A phenylalanine near the start of the target chain, just past a pair of prolines, marks one end of the site studied here. The target is a Nudix hydrolase domain-containing protein from Microscillaceae, and the binder is a 63-residue minibinder with two helices joined by a loop. Every structure and every change in binding described here is a prediction, not a measurement.

Target sequence: MPPNFRLKAFCLLLRDNQMLLSKHFDKNRNDYFVRPLGGTVEFQERSEDTLRREINEEIGAEIIEPQLVTVMEDIFDYRGEPYHDVVFLYHAKFADASWYQKDDIVCTEMDGAVFPTYWLSLEEIKENGYRLVPDGLEAVLKNTLLS

Starting binder: MMTEKEKALYMIDVALDAIESAIEELENMPGDKPLFFKNKEEAIQHLEDVKENLEELKEEYSQ

That phenylalanine is target Phe5, which both binder helices touch. The first helix also meets target Phe43 and Phe88, the second crosses the strand carrying Thr70, Val71 and Glu73, and the loop reaches Thr144. Each round makes its swaps in the current lead, initially the starting binder.

After valine 14 to leucine, alanine 15 to tyrosine and phenylalanine 36 to tyrosine, how well is the binder predicted to bind? Probably far less well than before. No reliable pose emerges. Binder Ala15 originally rests on target Phe88, and binder Phe36 on a largely hydrophobic patch formed by target Leu12, Leu14, Val69, His91 and Thr144. Crowding or a poorly accommodated hydroxyl could be responsible, but the swaps cannot be separated.

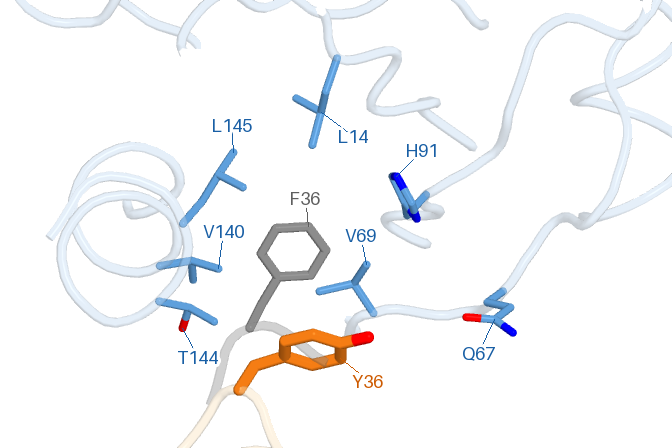
Phenylalanine 36 to tyrosine is overlaid on the earlier pose near target Leu14, Val69, His91 and Thr144, with the old side chain gray, the new one orange and target residues blue. Only one of the repeated predictions is pictured each time, with dashes for its possible hydrogen bonds; some don't hold up in repeat predictions, and the text doesn't count them.

Do histidine 46 to leucine, leucine 47 to isoleucine and valine 50 to lysine make a weaker binder? Yes, a much weaker one is predicted. Leucine cannot make the histidine's hydrogen bonds to target Thr70 and the Val71 backbone, while isoleucine preserves the packing at 47. Binder Lys50 forms a salt bridge with target Glu73 but leaves Val71, and binder Asn53 loses its hydrogen bond to Glu73. The new charge pair apparently cannot compensate.

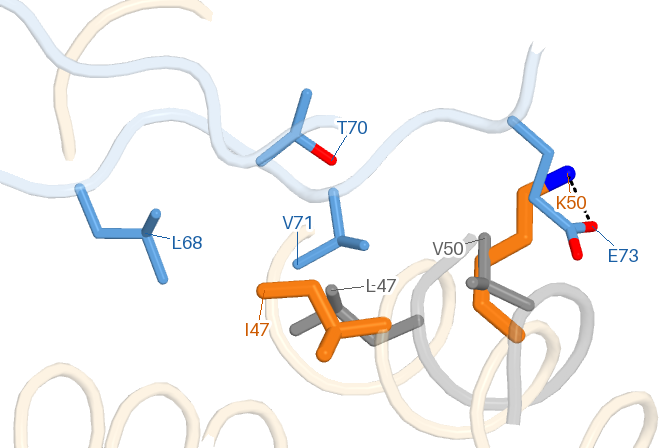
Leucine 47 to isoleucine and valine 50 to lysine appear beside target Thr70, Val71 and Glu73.

Do methionine 11 to glutamine, alanine 22 to glutamine and leucine 35 to phenylalanine leave binding intact? Yes, and they are predicted to improve it, so this becomes the current lead. Binder Gln11 keeps the methionine's packing on target Phe5 and Leu7, exchanging that on Val41 and Phe43 for a hydrogen bond to the Val41 backbone. Binder Gln22 and Phe35 only graze the target, making that bond a plausible, though unisolated, source of the gain.

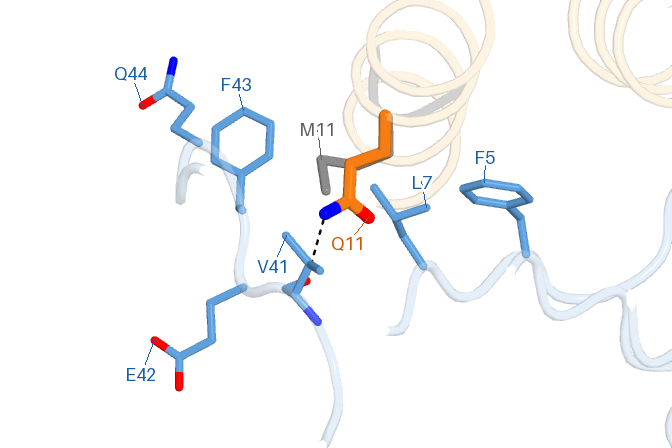
Methionine 11 to glutamine is shown among target Phe5, Leu7, Val41 and Phe43.

Are lysine 38 to histidine, asparagine 53 to histidine and tyrosine 61 to leucine favourable or unfavourable for binding? Unfavourable, the prediction says. Binder His38 gains contact with target Asn143, and His53 still hydrogen-bonds to target Glu73. Binder Leu61, however, loses the tyrosine's packing on target Pro2 and Phe5 and its hydrogen bonds to the Pro3 and Phe5 backbone. Losing a side chain that does both jobs seems the likeliest cost.

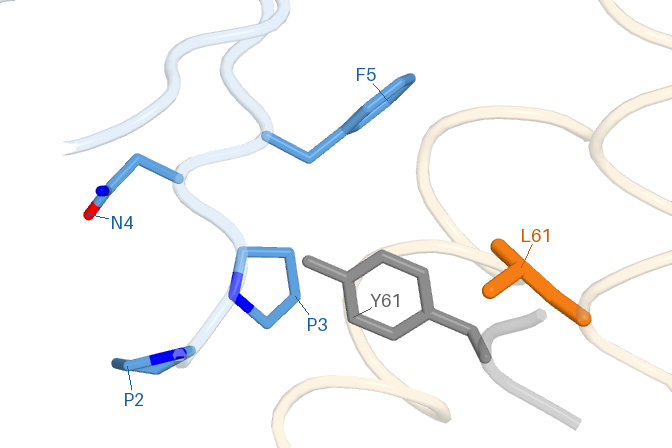
Tyrosine 61 to leucine is shown beside target Pro2, Pro3 and Phe5.

Is it correct that lysine 38 to glutamate outperforms the current lead? Incorrect; predicted binding is on par, and the swap is set aside. The lysine has no lasting target contact and the glutamate only brushes target Asn143, which may explain why reversing the charge matters so little.

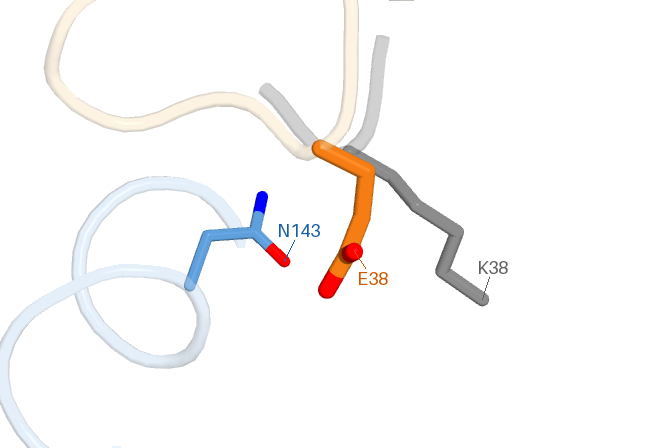
Lysine 38 to glutamate is shown near target Asn143.

With tyrosine 10 to methionine, glutamine 11 to asparagine and leucine 57 to lysine, how does predicted binding fare? Probably worse than before. Binder Met10 keeps target Phe43 but loses Gln44. The shorter Asn11 bonds to the backbone of target Phe5 instead of Val41, and binder Lys57 keeps only His84, giving up Pro3 and Phe5. Thinner packing at this end of the site may explain the decline.

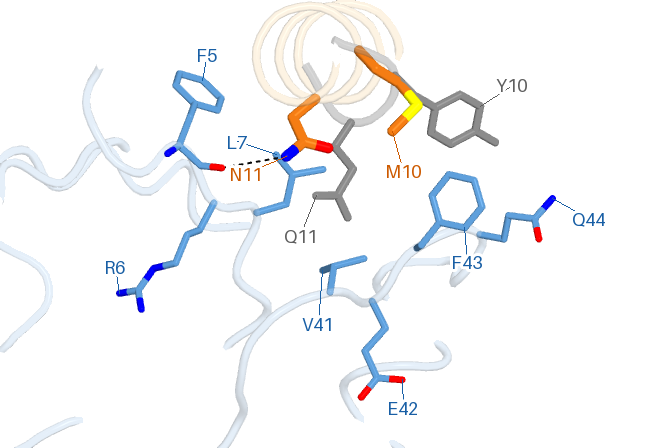
Tyrosine 10 to methionine and glutamine 11 to asparagine appear with target Phe5, Val41, Phe43 and Gln44.

Would isoleucine 12 to phenylalanine, phenylalanine 35 to asparagine and asparagine 53 to arginine weaken the binder? Yes, greatly, according to the model. Binder Phe12 still touches target Phe5, Asn35 makes only glancing contacts, and Arg53 replaces a hydrogen bond to target Glu73 with a salt bridge. Meanwhile, binder Gln11 loses its bond to target Val41, and binder Leu57 and Tyr61 lose contacts with target Pro3. The larger residue at 12 may be disturbing its neighbours.

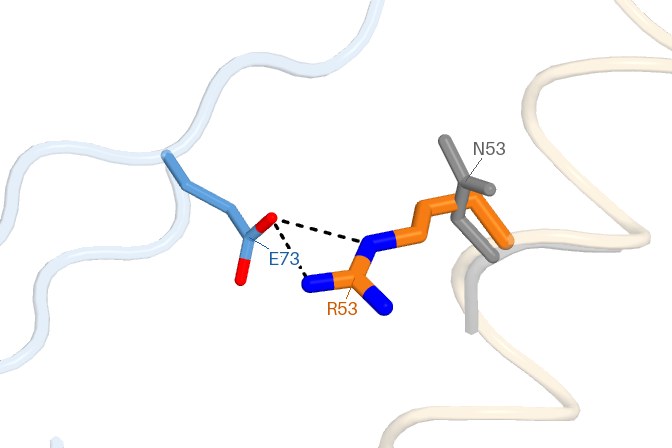
Asparagine 53 to arginine is shown by target Glu73, with the old binder overlaid on the new pose.

Does isoleucine 12 to tyrosine, on its own, leave binding intact? No, it severely impairs predicted binding. Like isoleucine, the tyrosine lies against target Phe5, but binder Leu57 comes away from Pro3 and Phe5, and binder Gln11 again loses its backbone partner. With both aromatic replacements accompanied by similar losses, a ring appears too bulky here.

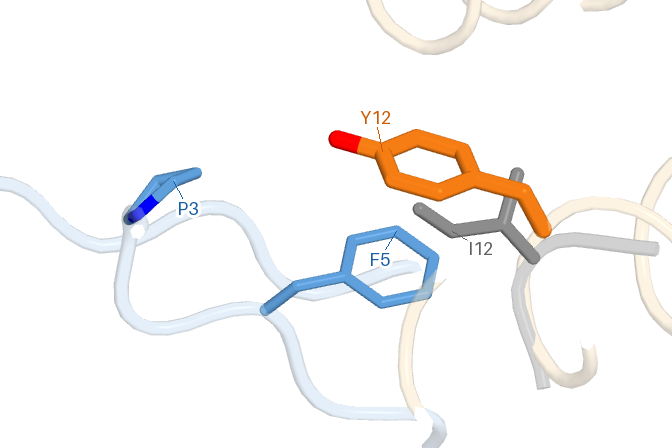
Isoleucine 12 to tyrosine is shown beside target Pro3 and Phe5.

Is alanine 8 to serine favourable or unfavourable? Favourable in the prediction, and it joins the current lead. Both small side chains rest on target Phe5. Elsewhere, binder Phe36 regains target Leu14 and binder Gln22 bonds to the target Leu68 backbone, but both contacts also occur in variants that bring no gain. The contacts leave this improvement unexplained.

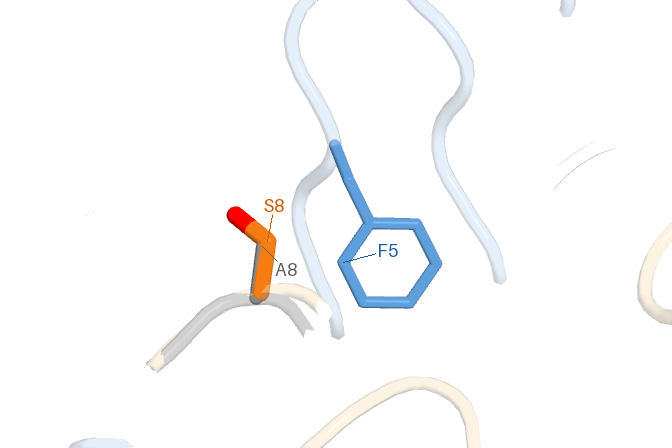
Alanine 8 to serine is shown against target Phe5.

Does a variant with methionine 2 to leucine, phenylalanine 36 to glutamate and leucine 57 to alanine outperform the current lead? No; it is predicted to underperform badly, with no dependable pose. In the lead, binder Met2 touches target Phe43, Phe36 covers the hydrophobic patch, and Leu57 spans target Pro3, Phe5 and His84. Placing a charge on the patch and trimming the leucine could each be costly.

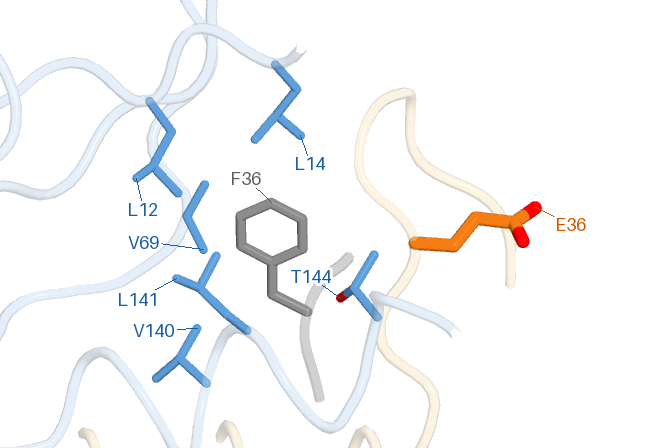
Phenylalanine 36 to glutamate is overlaid on the earlier pose among target Leu12, Leu14, Val69 and Thr144.

After isoleucine 19 to serine, phenylalanine 36 to glycine and lysine 38 to glutamate, how well should the binder bind? Probably better than before, by prediction, and all three carry forward. Binder Ser19 loosens its contact with target Val71, and Glu38, like the lysine, only skims target Asn143.

The larger change is in the loop. Binder Gly36 gives up the ring's packing but makes backbone hydrogen bonds to target Asn143 as well as Thr144, and binder Lys33 bonds to the Asn143 backbone. Binder Phe35 now covers target Leu12, Leu14, Val69, His91 and Thr144. Glycine's flexibility may let its neighbour take over the patch, although no variant tests it alone.

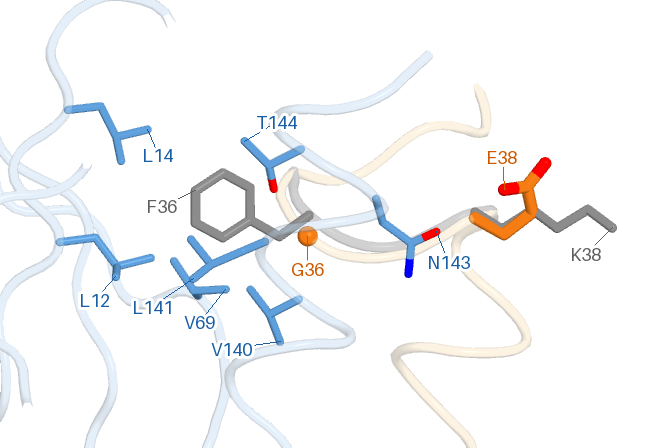
Phenylalanine 36 to glycine and lysine 38 to glutamate appear near target Leu12, Val69, Asn143 and Thr144.

Is the binder weaker with phenylalanine 35 to isoleucine, histidine 46 to leucine and asparagine 53 to glutamine? Yes, far weaker in the model, which cannot place it with confidence. The swaps remove the ring now covering the patch, discard the histidine's bonds to target Thr70 and Val71, and lengthen the partner of target Glu73. Any of these could contribute.

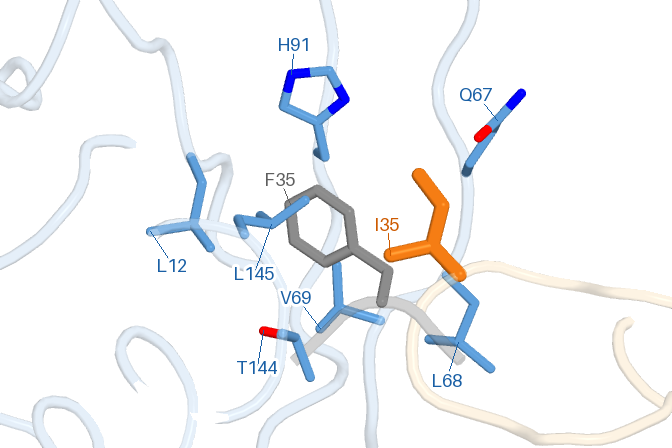
Phenylalanine 35 to isoleucine is shown near target Leu12, Val69, His91 and Thr144.

Does binding survive lysine 33 to tyrosine, leucine 54 to histidine and glutamate 60 to tyrosine? No, it is predicted to suffer heavily, and the pose is uncertain. In the lead, binder Lys33 bonds to target Asn143, Leu54 lightly touches target Glu73, His84 and Val86, and Glu60 rests on target Pro2. The new rings may fit poorly, but the cause is unresolved.

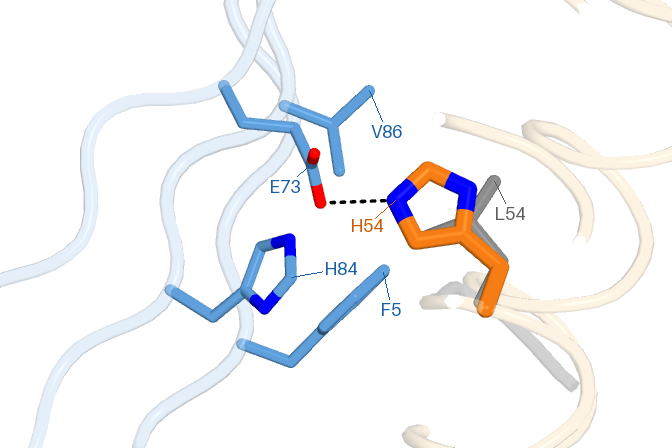
Leucine 54 to histidine is shown near target Phe5, Glu73, His84 and Val86.

Are methionine 2 to tyrosine, lysine 7 to methionine and leucine 54 to lysine favourable or unfavourable? Strongly unfavourable, as modelled. The binder shifts: positions 2 and 7 both leave target Phe43, with Tyr2 grazing Pro2 and Met7 settling on Pro2 and Phe5. Binder Lys54 makes little contact, and Gln11 loses its bond to target Val41. The first helix's new contacts seem a poor substitute for the old.

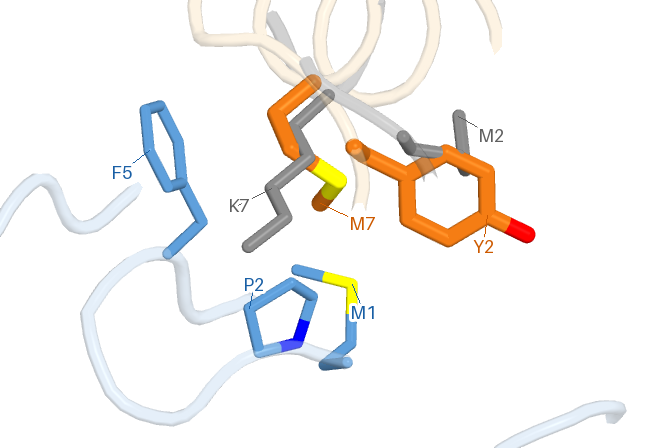
Methionine 2 to tyrosine and lysine 7 to methionine appear near target Pro2 and Phe5, with the old binder overlaid on the new pose.

Is it correct that glutamine 11 to leucine, lysine 33 to serine and phenylalanine 37 to leucine improve on the current lead? Incorrect; predicted binding falls far short. Binder Leu11 keeps target Phe5 but loses Leu7 and cannot bond through its side chain to Val41. Binder Ser33 and Gly36 both lose their bonds to target Asn143, and Leu37 gives up the ring's contact with target Thr70. Loosening two parts of the interface at once may account for the large drop.

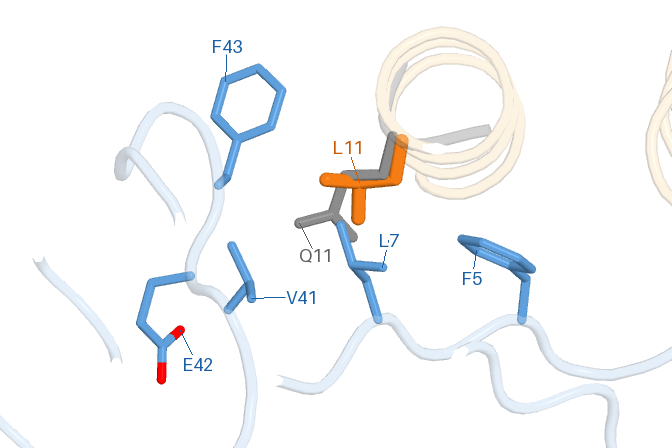
Glutamine 11 to leucine is shown among target Phe5, Leu7 and Val41.

After lysine 7 to asparagine, phenylalanine 35 to leucine and glutamate 60 to aspartate, how well is the binder expected to bind? Probably less well than before. Binder Asn7 still touches target Phe43, but Asp60 hardly reaches target Pro2. Binder Leu35 keeps target Val69, His91 and Thr144 while losing Leu12 and Leu14, suggesting that leucine is too small to cover the whole patch.

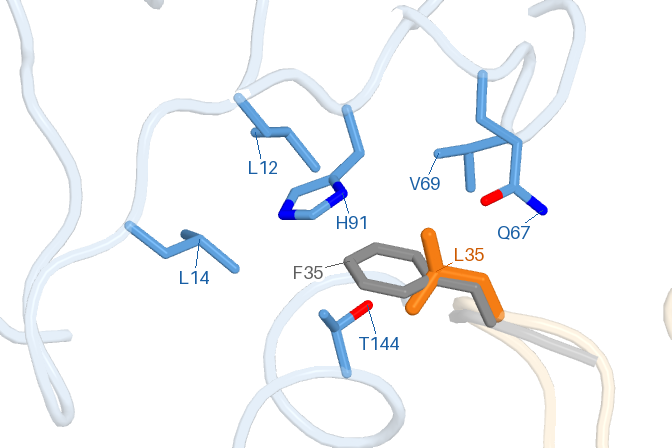
Phenylalanine 35 to leucine is shown with target Leu12, Leu14, Val69, His91 and Thr144.

Do lysine 7 to phenylalanine, alanine 15 to phenylalanine and histidine 46 to phenylalanine make a weaker binder? Yes, the prediction is much weaker, without a trustworthy pose. In the lead, binder Lys7 lies on target Phe43, Ala15 sits against target Phe88, and His46 bonds to target Thr70 and Val71. A ring may not fit at 15, and phenylalanine cannot reproduce the histidine's bonds, though neither effect is isolated.

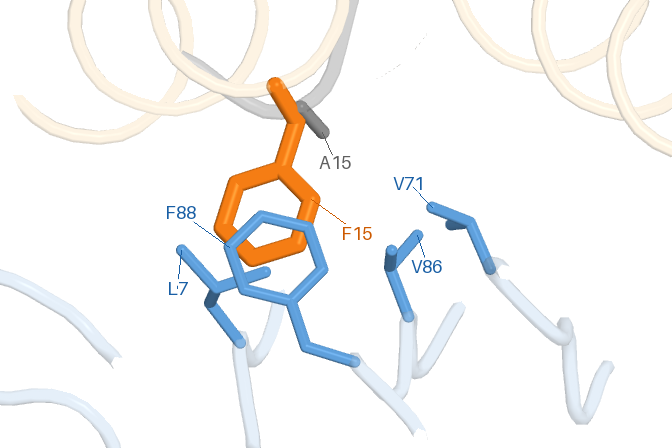
Alanine 15 to phenylalanine is overlaid on the earlier pose among target Leu7, Val71, Val86 and Phe88.

The best design is therefore the lead from round 11, predicted to bind far better than the start, with a confidently modelled interface. It carries Ser8, Gln11, Ser19, Gln22, Phe35, Gly36 and Glu38.

Final binder: MMTEKEKSLYQIDVALDASESQIEELENMPGDKPFGFENKEEAIQHLEDVKENLEELKEEYSQ

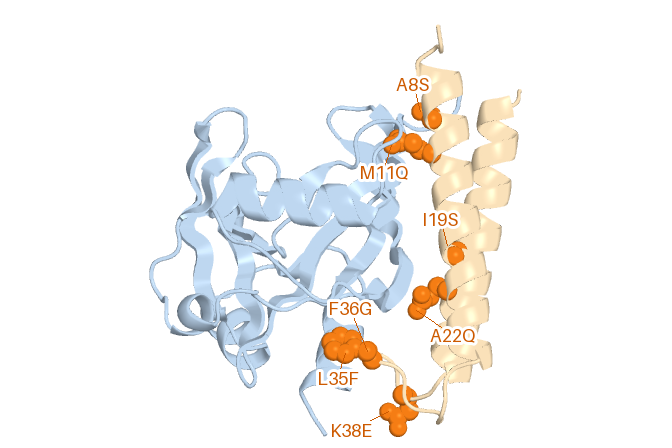
The whole final complex has the target pale blue, the binder pale orange and the side chains that differ from the start as orange spheres.

Around target Phe5, the predictions favor a close fit from binder Ser8, Ile12 and Leu57, with Gln11 and Tyr61 adding hydrogen bonds to the target backbone. They favor keeping binder Met2, Lys7 and Tyr10 on target Phe43, and small side chains at 15 and 18 facing target Phe88. Along the strand, the preferred binder residues are His46, bonding to target Thr70 and Val71, hydrophobic Leu47 and Val50, and a neutral hydrogen-bonding partner for target Glu73 at 53. In the loop, they favor Phe35 on the hydrophobic patch, with Gly36 and Lys33 bonding to the target around Asn143.

The clearest thing to avoid is an aromatic ring at binder position 12. Since most swaps come in groups, the other cautions are less certain: the predictions disfavor bulk at 15, a nonpolar residue at 46, a smaller one at 35 or 61, and trading existing contacts for a salt bridge to target Glu73.